The target is the phage related protein from Bartonella.

Target sequence: MKADMDKIIREEARLIILKGLACERSETLSSAMIERLLYSYGIRRDGDFVRNELAWMEDQGAVTLKCMGSVLIAALTERGARHLDRSFSIEGIKRPKRSSIKDEVKDAQGRSWTVNSD

Starting Fv, with VH and VL each numbered sequentially from its own first residue: VH: EVKLLESGGGLVKPGGSLKLSCTASGISVSVGWMSWVRQIPEKRLEWVASISYQGNIRYPDSVAGRFTISRDNVRNILYLQMSSLRSEDTALYYCARGGPLDYWGQGTLVTVSS VL: DIVMTQAAFSNPVTLGTSASISCRSTKSLLNSNGLTSLYWYLQKPGQSPQLLIYQAPFRASGVPNRFSSSGSGTDFTLRISRVEAEDVGVYYCAQDSQTSSTFGGGTKLEIK

Computed backbone of the complex, before any changes:
């Protein structure tokens, strides 16, 4: 029960991270901005959680990571982008909705965007 | 391998219209950022349109109201509809992909001349 | 709009020596993340632009480490160590924000 909820939260967080990266013009976010992004979705986890999720996502080829001091810089890969358009599925990341209903996506500053699923 | 191919350029008179296409392979035009960038031959580069996967669209003032970026996710094609064309719109038009523009097509030439 | 300024020409360089290309912006490109939204592109004769540096100072995939970017805020330098004949072309700096993207006028690298 508790372990199942943690898995669901991690899979949701990973999808939120991919969507946030794709929303950014640079397709890049710092781990600090990702922490704020997840907070805006109600996932109140610390920097260690974010770093662990980013490391896992890099292992899956969904993002690339660079270090800048103590901060990780995550960038979207084409493999991660294909998960978002459903042309490829990465096990362990929540599958994006396939719907004409618009999804709201937030950027790193908490500003909302409307997403058209195709 | 990501490949972008522009088409639809040509000669058009001032005030005319033209629609450019960019056929993509190796990626979907529906994910990430897609852009049009133009270059006056042997001169500066100028960004002219971008569209995000969320459908957020941006233009510079120089083309706002005259150009429209759009896409066909099924056919995997990015478009640039240009109207009210002026001589200063004469350029090579590139399709580009990414937050950093790390994939570029070869460009399609638009000439606006009497 | 943020204006990006470059000199049109670099001083000609001898093969195997270093070259430096300067770029200035009218506003700071340092964002709240500590990332700098500065990009460098090379356009070789007859080719499309290619990305060298993104979110300075990070090198794009496949770009040799003899290319590096330095500077901060509004003043930036692309350094090319051990210049090779294939480095000939026009180097553009650019800024890329959530709302706009602007390019410098380009700096032509010449080999003596």
């Amino acid at each position: 029960m508790k372990a199942d909820m943690d898995k669901i939260i991690r899979e949701e967080a990973r999808l939120i991270i991919l969507k946030g990266l794709a929303c950014e013009r640079s397709e890049t976010l710092s781990s600090a901005m990702i922490e704020r992004l997840l907070y805006s979705y109600g996932i109140r986890r610390d920097g260690d959680f974010v770093r662990n999720e980013l490391a896992w996502m890099e292992d899956q080829g969904a993002v690339t990571l660079k270090c800048m001091g103590s901060v990780l810089i995550a960038a979207l890969t084409e493999r991660g982008a294909r998960h978002l358009d459903r042309s490829f599925s990465i096990e362990g990341i929540k599958r994006p909705k396939r719907s004409s209903i618009k999804d709201e996506v937030k950027d790193a500053q908490g500003r909302s965007w409307t997403v058209n699923s195709d | 391998e990501v490949k972008l191919l522009e088409s639809g350029g040509g000669l058009v008179k001032p005030g005319g219209s033209l629609k450019l296409s960019c056929t993509a392979s190796g990626i979907s035009v529906s994910v990430g950022w897609m852009s049009w960038v133009r270059q006056i031959p042997e001169k500066r580069l100028e960004w002219v349109a971008s569209i995000s996967y969320q459908g957020n669209i941006r233009y510079p003032d120089s083309v706002a109201g005259r150009f429209t970026i759009s896409r066909d996710n099924v056919r995997n094609i990015l478009y640039l509809q240009m109207s009210s064309l002026r001589s200063e719109d004469t350029a090579l038009y590139y399709c580009a992909r990414g937050g950093p523009l790390d994939y570029w097509g070869q460009g399609t030439l638009v000439t606006v001349s009497s | 709009d943020i204006v990006m300024t470059q000199a049109a020409f670099s001083n000609p360089v001898t093969l195997g020596t270093s070259a430096s290309i300067s770029c200035r912006s009218t506003k700071s490109l340092l964002n709240s993340n500590g990332l700098t939204s500065l990009y460098w592109y090379l356009q070789k004769p007859g080719q499309s632009p290619q990305l060298l540096i993104y979110q300075a100072p990070f090198r794009a995939s496949g770009v040799p480490n003899r290319f590096s970017s330095s500077g901060s805020g509004t003043d930036f330098t692309l350094r090319i160590s051990r210049v090779e004949a294939e480095d000939v072309g026009v180097y553009y700096c650019a800024q890329d924000s959530q709302t706009s993207s602007t390019f410098g006028g380009g700096t032509k690298l010449e080999i003596k």

The structures and the verdicts on binding below all came from computed prediction; none was measured at the bench.

The first step made one mutation, p.Asp96Leu in VL. Asp96 sat in CDR-L3, where it packed against the target's Arg25 and formed a salt bridge with it. The mutant was predicted to stabilize the complex by a wide margin over the starting design, and became the current lead. Leu96 still packed on Arg25, without the salt bridge, while in VH Tyr53 gained contacts with the target's Cys23 and Val105. Perhaps an uncharged side chain was easier to bury here than a charged one.

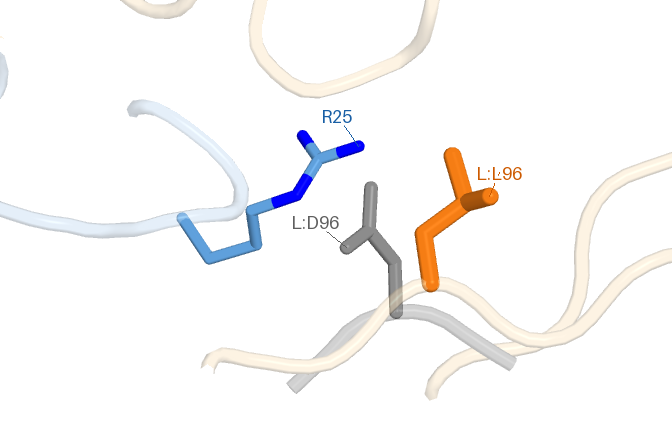
VL p.Asp96Leu beside the target's Arg25, with the old side chain in gray, the new one in orange and the target residue in blue. Each close-up shows one of several predicted models, with close polar atoms joined by dashes; some don't hold up in repeat predictions, and the text doesn't count them.

The second step combined p.Gln54Arg and p.Arg97Asn in VH with p.Tyr39Asn and p.Phe58His in VL. Gln54, in CDR-H2, hydrogen-bonded to the backbone of target Cys23 and packed on Cys23 and Trp113. Arg97, in CDR-H3, made salt bridges with target Glu27 and Glu78. Tyr39 lightly touched Ser26, and Phe58 packed on Lys66, Met68 and Ile73. The quadruple mutant scored far below the current lead, which stayed in place. The model gave no placement reliable enough to read new contacts from. Losing the positive charge opposite two glutamates may have hurt, but the four changes cannot be separated.

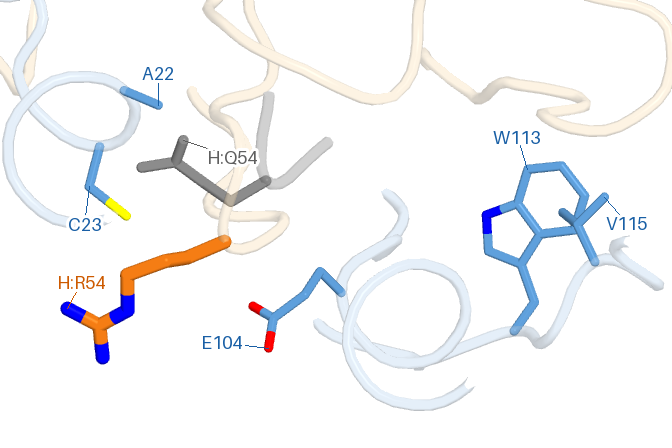
VH p.Gln54Arg, with target residues Ala22, Cys23, Glu104, Trp113 and Val115.

Next came p.Tyr53Asn and p.Leu101Pro in VH, together with p.Asn33Ile and p.Leu96Glu in VL. Tyr53, in CDR-H2, packed on target residues Ala22, Cys23, Val105 and Val115. Leu101 grazed Arg25, Asn33 packed on the target's Met33, and Leu96 packed on Arg25. This set was predicted to destabilize the complex severely, so the current lead was kept. Again the predicted pose was too uncertain to interpret. Asparagine is smaller and more polar than tyrosine, which fits a loss at a largely nonpolar patch, though any of the four could have contributed.

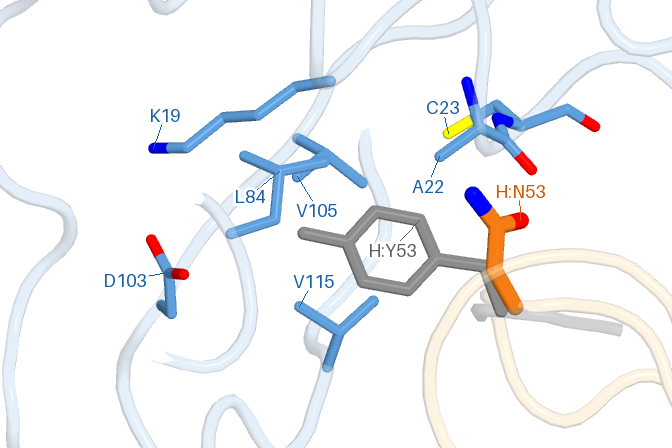
VH p.Tyr53Asn, laid onto the earlier design's pose, with target residues Lys19, Ala22, Cys23, Leu84, Asp103, Val105 and Val115.

The fourth step was p.Ser97Asn in VL. Ser97, in CDR-L3, made only slight contact with target Arg25. The mutant scored level with the current lead and did not replace it. Asn97 touched Arg25 just as lightly, and VH Trp33 picked up packing on target Glu27. Exchanging one small polar side chain for another at a marginal contact would be expected to change little.

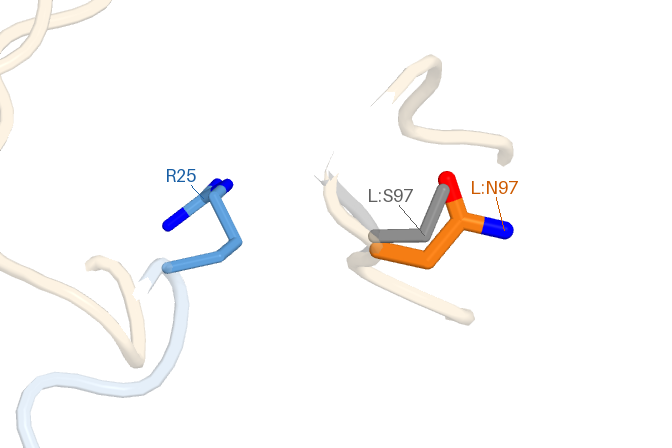
VL p.Ser97Asn, with the target's Arg25.

The fifth step, p.Asn56Ile in VH, changed a CDR-H2 residue that packed on target Trp113. It scored above the current lead and took its place. Ile56 packed on the same tryptophan, although VL Gln55 lost its hydrogen bond to target Ser26. A likely reason is that a nonpolar side chain suits the broad aromatic face of tryptophan better than a polar one.

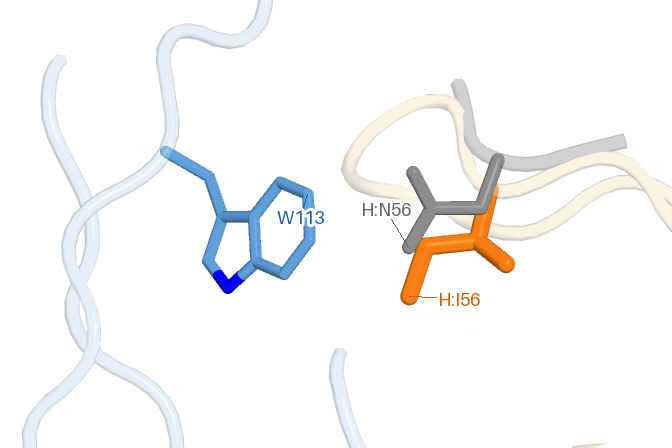
VH p.Asn56Ile, with the target's Trp113.

Four mutations followed together: p.Gly98Trp and p.Gly99Tyr in VH, p.Arg59Tyr and p.Ser97Gln in VL. Gly98 and Gly99, in CDR-H3, both met target Arg25, the first lightly and the second through a backbone hydrogen bond. Arg59 brushed Lys66, and Ser97 brushed Arg25. The combination scored far below the current lead, which remained. Yet contacts had been added: Trp98 packed on Arg25, Tyr99 on Ser26, Glu27, Thr28 and Ala75, and Gln97 made a backbone hydrogen bond to Arg25. Tyr59 had no lasting contact. The contacts do not explain the drop; two bulky side chains replacing adjacent glycines may have strained the loop.

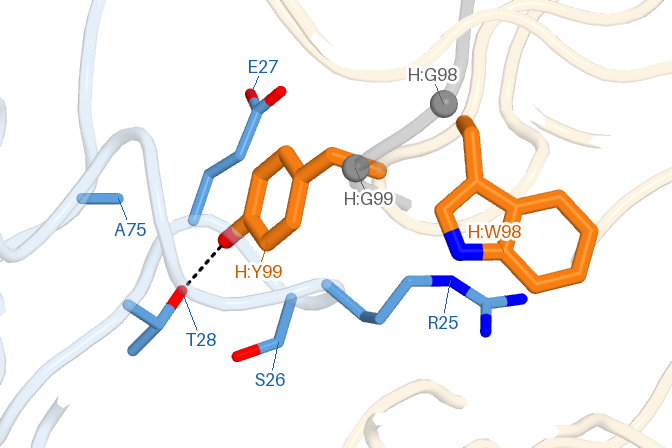
VH p.Gly98Trp and p.Gly99Tyr, with target residues Arg25, Ser26, Glu27, Thr28 and Ala75.

The seventh step joined p.Gly32Arg, p.Tyr53Glu and p.Gly98Gln in VH to p.Leu35Ile in VL. Gly32, in CDR-H1, lightly touched target Glu27. Tyr53 packed on Ala22, Cys23, Val105 and Val115, Gly98 touched Arg25, and Leu35 packed on Met68 and Ile73. The set was predicted to destabilize the complex, leaving the current lead unchanged. Arg32 gained salt bridges with Glu27 and Glu78, and Gln98 a hydrogen bond to Arg25. Glu53, however, only skimmed Leu84 and Asp85, Ile35 kept Ile73 alone, and the whole pose shifted. An acidic side chain is a poor substitute for tyrosine on a nonpolar patch, which may be part of the cause.

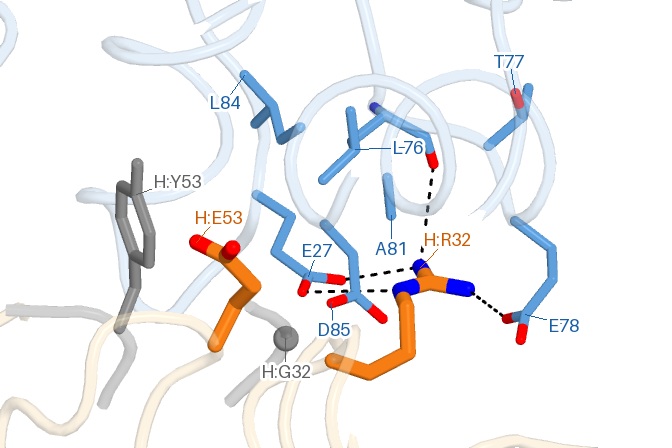
VH p.Gly32Arg and p.Tyr53Glu, with target residues Glu27, Leu76, Thr77, Glu78, Ala81, Leu84 and Asp85.

Then p.Val31Leu was tried in VH. Val31, in CDR-H1, packed on target Ala81, Leu84 and Asp85. The mutant fell far below the current lead, which was retained. Leu31 kept Ala81 and Asp85 but lost Leu84. Nearby, Tyr53 let go of Val105, and Gln54 lost both its hydrogen bond to the Cys23 backbone and its packing on Trp113. The slightly larger side chain may have been crowded here.

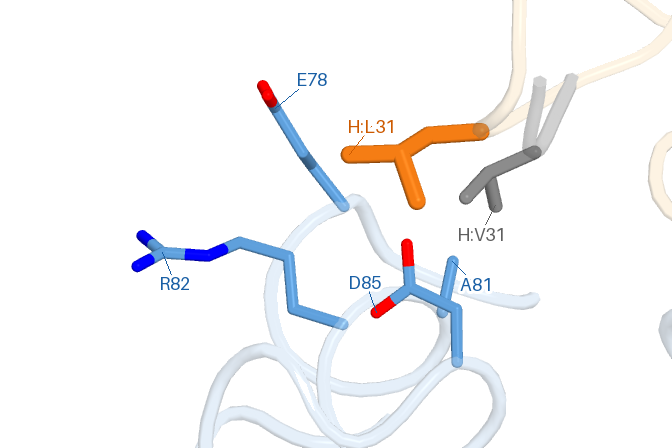
VH p.Val31Leu, with the old binder laid onto the new pose and target residues Glu78, Ala81, Arg82 and Asp85.

The ninth step, p.Gly32Ala in VH, added a single methyl group at the CDR-H1 glycine that lightly touched target Glu27. It too scored far below the current lead, and was not carried forward. Ala32 met Glu27 as lightly as before, but Ser28 lost its hydrogen bond to target Asp85 and Val31 its packing on Leu84. Tyr53 exchanged Cys23 for Leu84. Even a small side chain may be too much at this point in the loop.

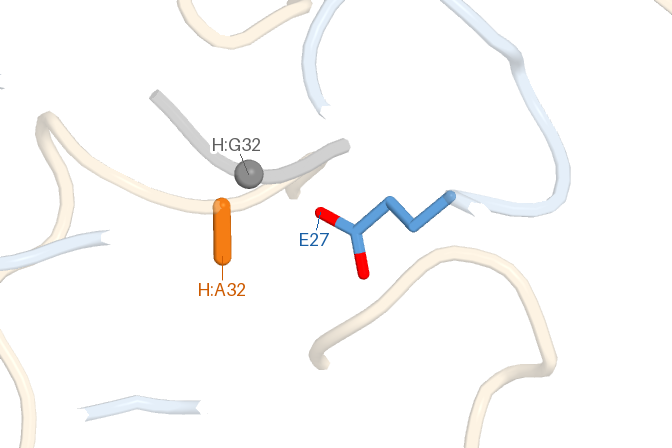
VH p.Gly32Ala, with the target's Glu27.

In the tenth step, p.Gln54Val in VH replaced the CDR-H2 residue that hydrogen-bonded to the Cys23 backbone and packed on target Cys23 and Trp113. The result was a tie, so the current lead stayed. Val54 packed on Trp113 and Val115. VL Gln55 gained a hydrogen bond to Ser26, while VH Arg97 lost its salt bridge with Glu78. New nonpolar contact probably offset the lost hydrogen bond.

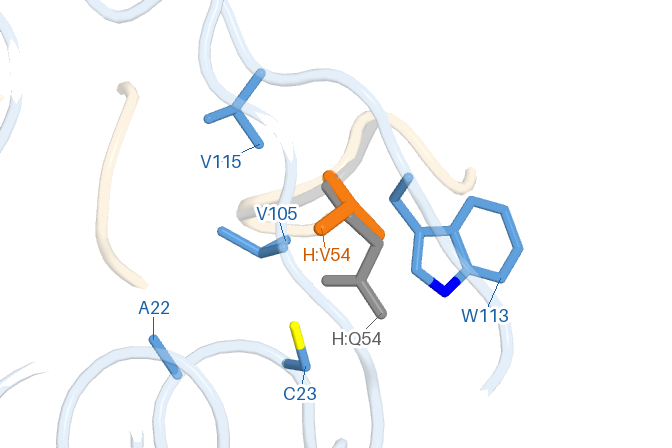
VH p.Gln54Val, with target residues Ala22, Cys23, Val105, Trp113 and Val115.

The eleventh step grouped p.Asp102Pro in VH with p.Asn33Asp, p.Ala56Gly and p.Ser97Asn in VL. Asp102 and Ala56 had no lasting target contact. Asn33 just reached target Met33 and Met68, and Ser97 lightly touched Arg25. The group was predicted to stabilize the complex relative to the current lead, and so became the lead itself. Direct contacts hardly changed: Asp33 touched only Met68, Asn97 still grazed Arg25, and Pro102 and Gly56 stayed clear of the target. VL Gln55 gained a hydrogen bond to Ser26. The contacts offer little explanation, and the gain cannot be assigned to one mutation; p.Ser97Asn alone had been neutral in an earlier lead.

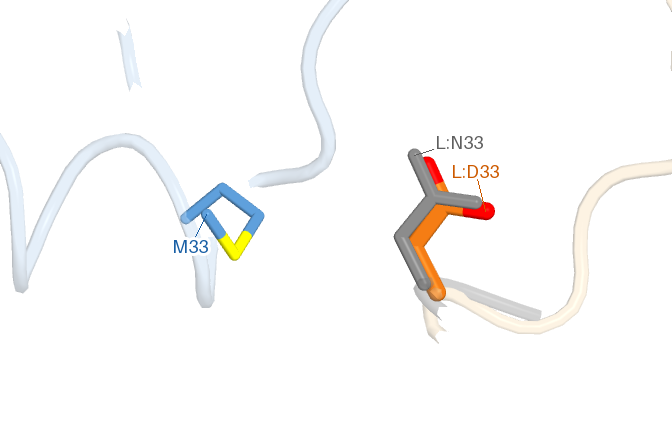
VL p.Asn33Asp, with the target's Met33.

The twelfth step returned to CDR-H2 with p.Tyr53Arg in VH. In the current lead, Tyr53 packed on target Lys19, Ala22, Cys23, Leu84, Val105 and Val115. The mutant scored below that lead and was dropped. Arg53 packed only on Ala22 and Val115, and Ser28 lost its hydrogen bond to Asp85. A charged, non-aromatic side chain seems a weaker match for this mostly nonpolar surface.

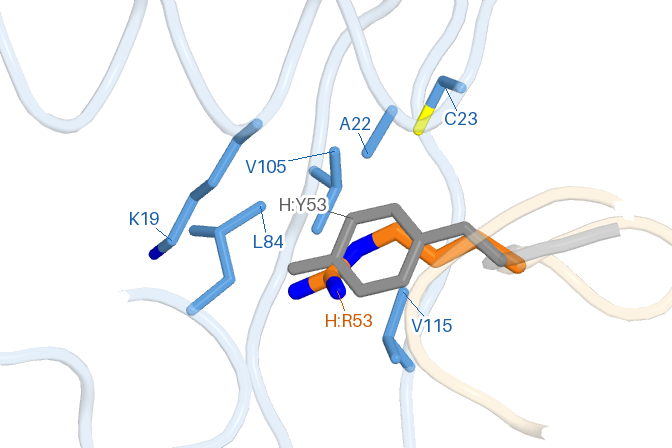
VH p.Tyr53Arg, with target residues Lys19, Ala22, Cys23, Leu84, Val105 and Val115.

The thirteenth step was p.Leu96Tyr in VL, at the CDR-L3 position that now only grazed target Arg25. The prediction was destabilizing, and the current lead held. Tyr96 packed on Arg25 more fully than Leu96 had, but VL Gln55 lost its packing on Ser26. The added contact did not pay off, possibly because the larger ring disturbed its surroundings.

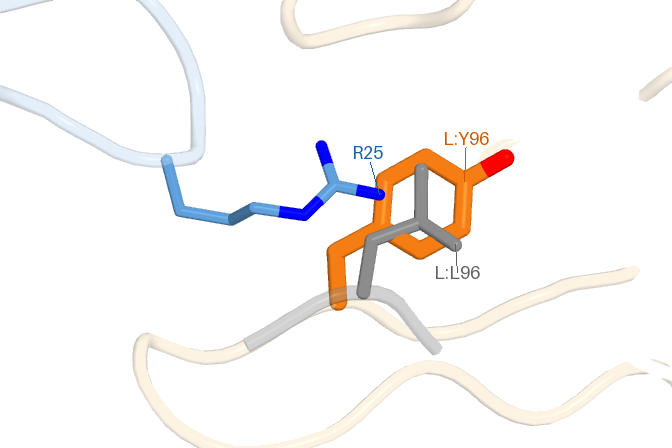
VL p.Leu96Tyr, with the target's Arg25.

The fourteenth step put p.Tyr53Arg and p.Leu101Phe in VH alongside p.Asn97Asp and p.Gln98Glu in VL. Tyr53 made the same six contacts as before; Leu101 and Asn97 each lightly touched Arg25, and Gln98 lightly touched Cys23 and Arg25. The combination scored below the current lead, which carried on. Arg53 packed only on Ala22 and Cys23. Phe101 packed on Arg25, Asp97 still grazed it, and Glu98 formed a salt bridge with target Arg111. That bridge did not rescue the set. The loss of tyrosine probably contributed, since p.Tyr53Arg alone had also scored lower.

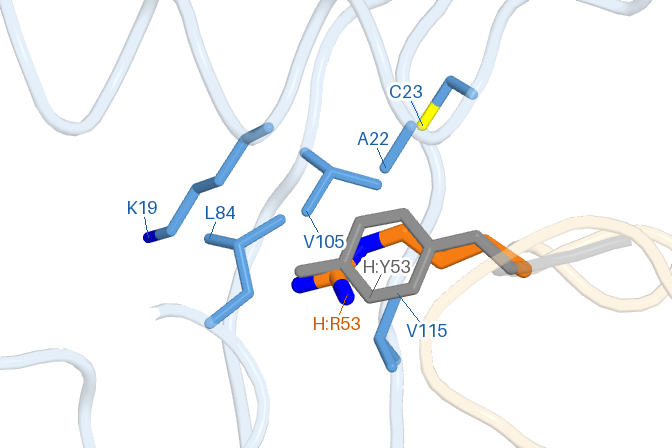
VH p.Tyr53Arg in the combined mutant, with target residues Lys19, Ala22, Cys23, Leu84, Val105 and Val115.

The fifteenth step was p.Ser101Gly in VL, in CDR-L3, where Ser101 lightly touched target Arg25. It was predicted to destabilize the complex, and the current lead was kept. Gly101 lost the touch, while VH Trp33 gained packing on Cys23 and VL Gln98 a hydrogen bond to the Arg25 backbone. So slight a lost contact does not account for the result; glycine's greater flexibility may have played a part.

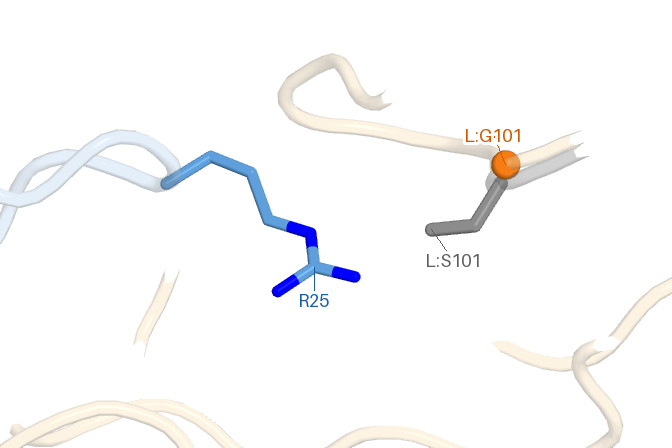
VL p.Ser101Gly, with the target's Arg25.

The best design overall was therefore the one from the eleventh step, which also carried VL p.Asp96Leu and VH p.Asn56Ile. It scored far above the starting Fv.

Best Fv: VH: EVKLLESGGGLVKPGGSLKLSCTASGISVSVGWMSWVRQIPEKRLEWVASISYQGIIRYPDSVAGRFTISRDNVRNILYLQMSSLRSEDTALYYCARGGPLPYWGQGTLVTVSS VL: DIVMTQAAFSNPVTLGTSASISCRSTKSLLNSDGLTSLYWYLQKPGQSPQLLIYQGPFRASGVPNRFSSSGSGTDFTLRISRVEAEDVGVYYCAQLNQTSSTFGGGTKLEIK

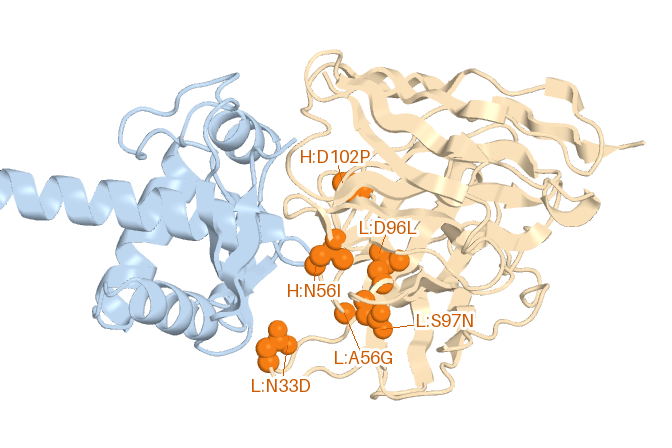
The whole complex, with the target in pale blue, the binder in pale orange and the side chains that differ from the start as orange spheres.

For this target, the predictions favor a VH-centered interface built on a nonpolar patch. Position 53 of VH calls for tyrosine: arginine scored lower alone, and asparagine and glutamate appeared only in sets that lost. Position 56 favors nonpolar isoleucine against Trp113, while position 54 accepts glutamine or valine. In CDR-H1, valine at 31 and glycine at 32 are best left alone, since even one added carbon was costly. Arg97 of VH faces acidic Glu78, so keeping its positive charge is sensible, though it was never tested alone. Bulk at VH Gly98 and Gly99 is a doubtful choice, seen only in a losing combination.

In VL, position 96 prefers leucine to aspartate or tyrosine beside Arg25, so neither opposite charge nor extra contact guarantees a gain there. Position 97 tolerates serine or asparagine, and Ser101 is better kept than changed to glycine. Leu35 and Phe58 supply nonpolar contacts around Ile73 that seem worth preserving, though they were changed only within losing groups.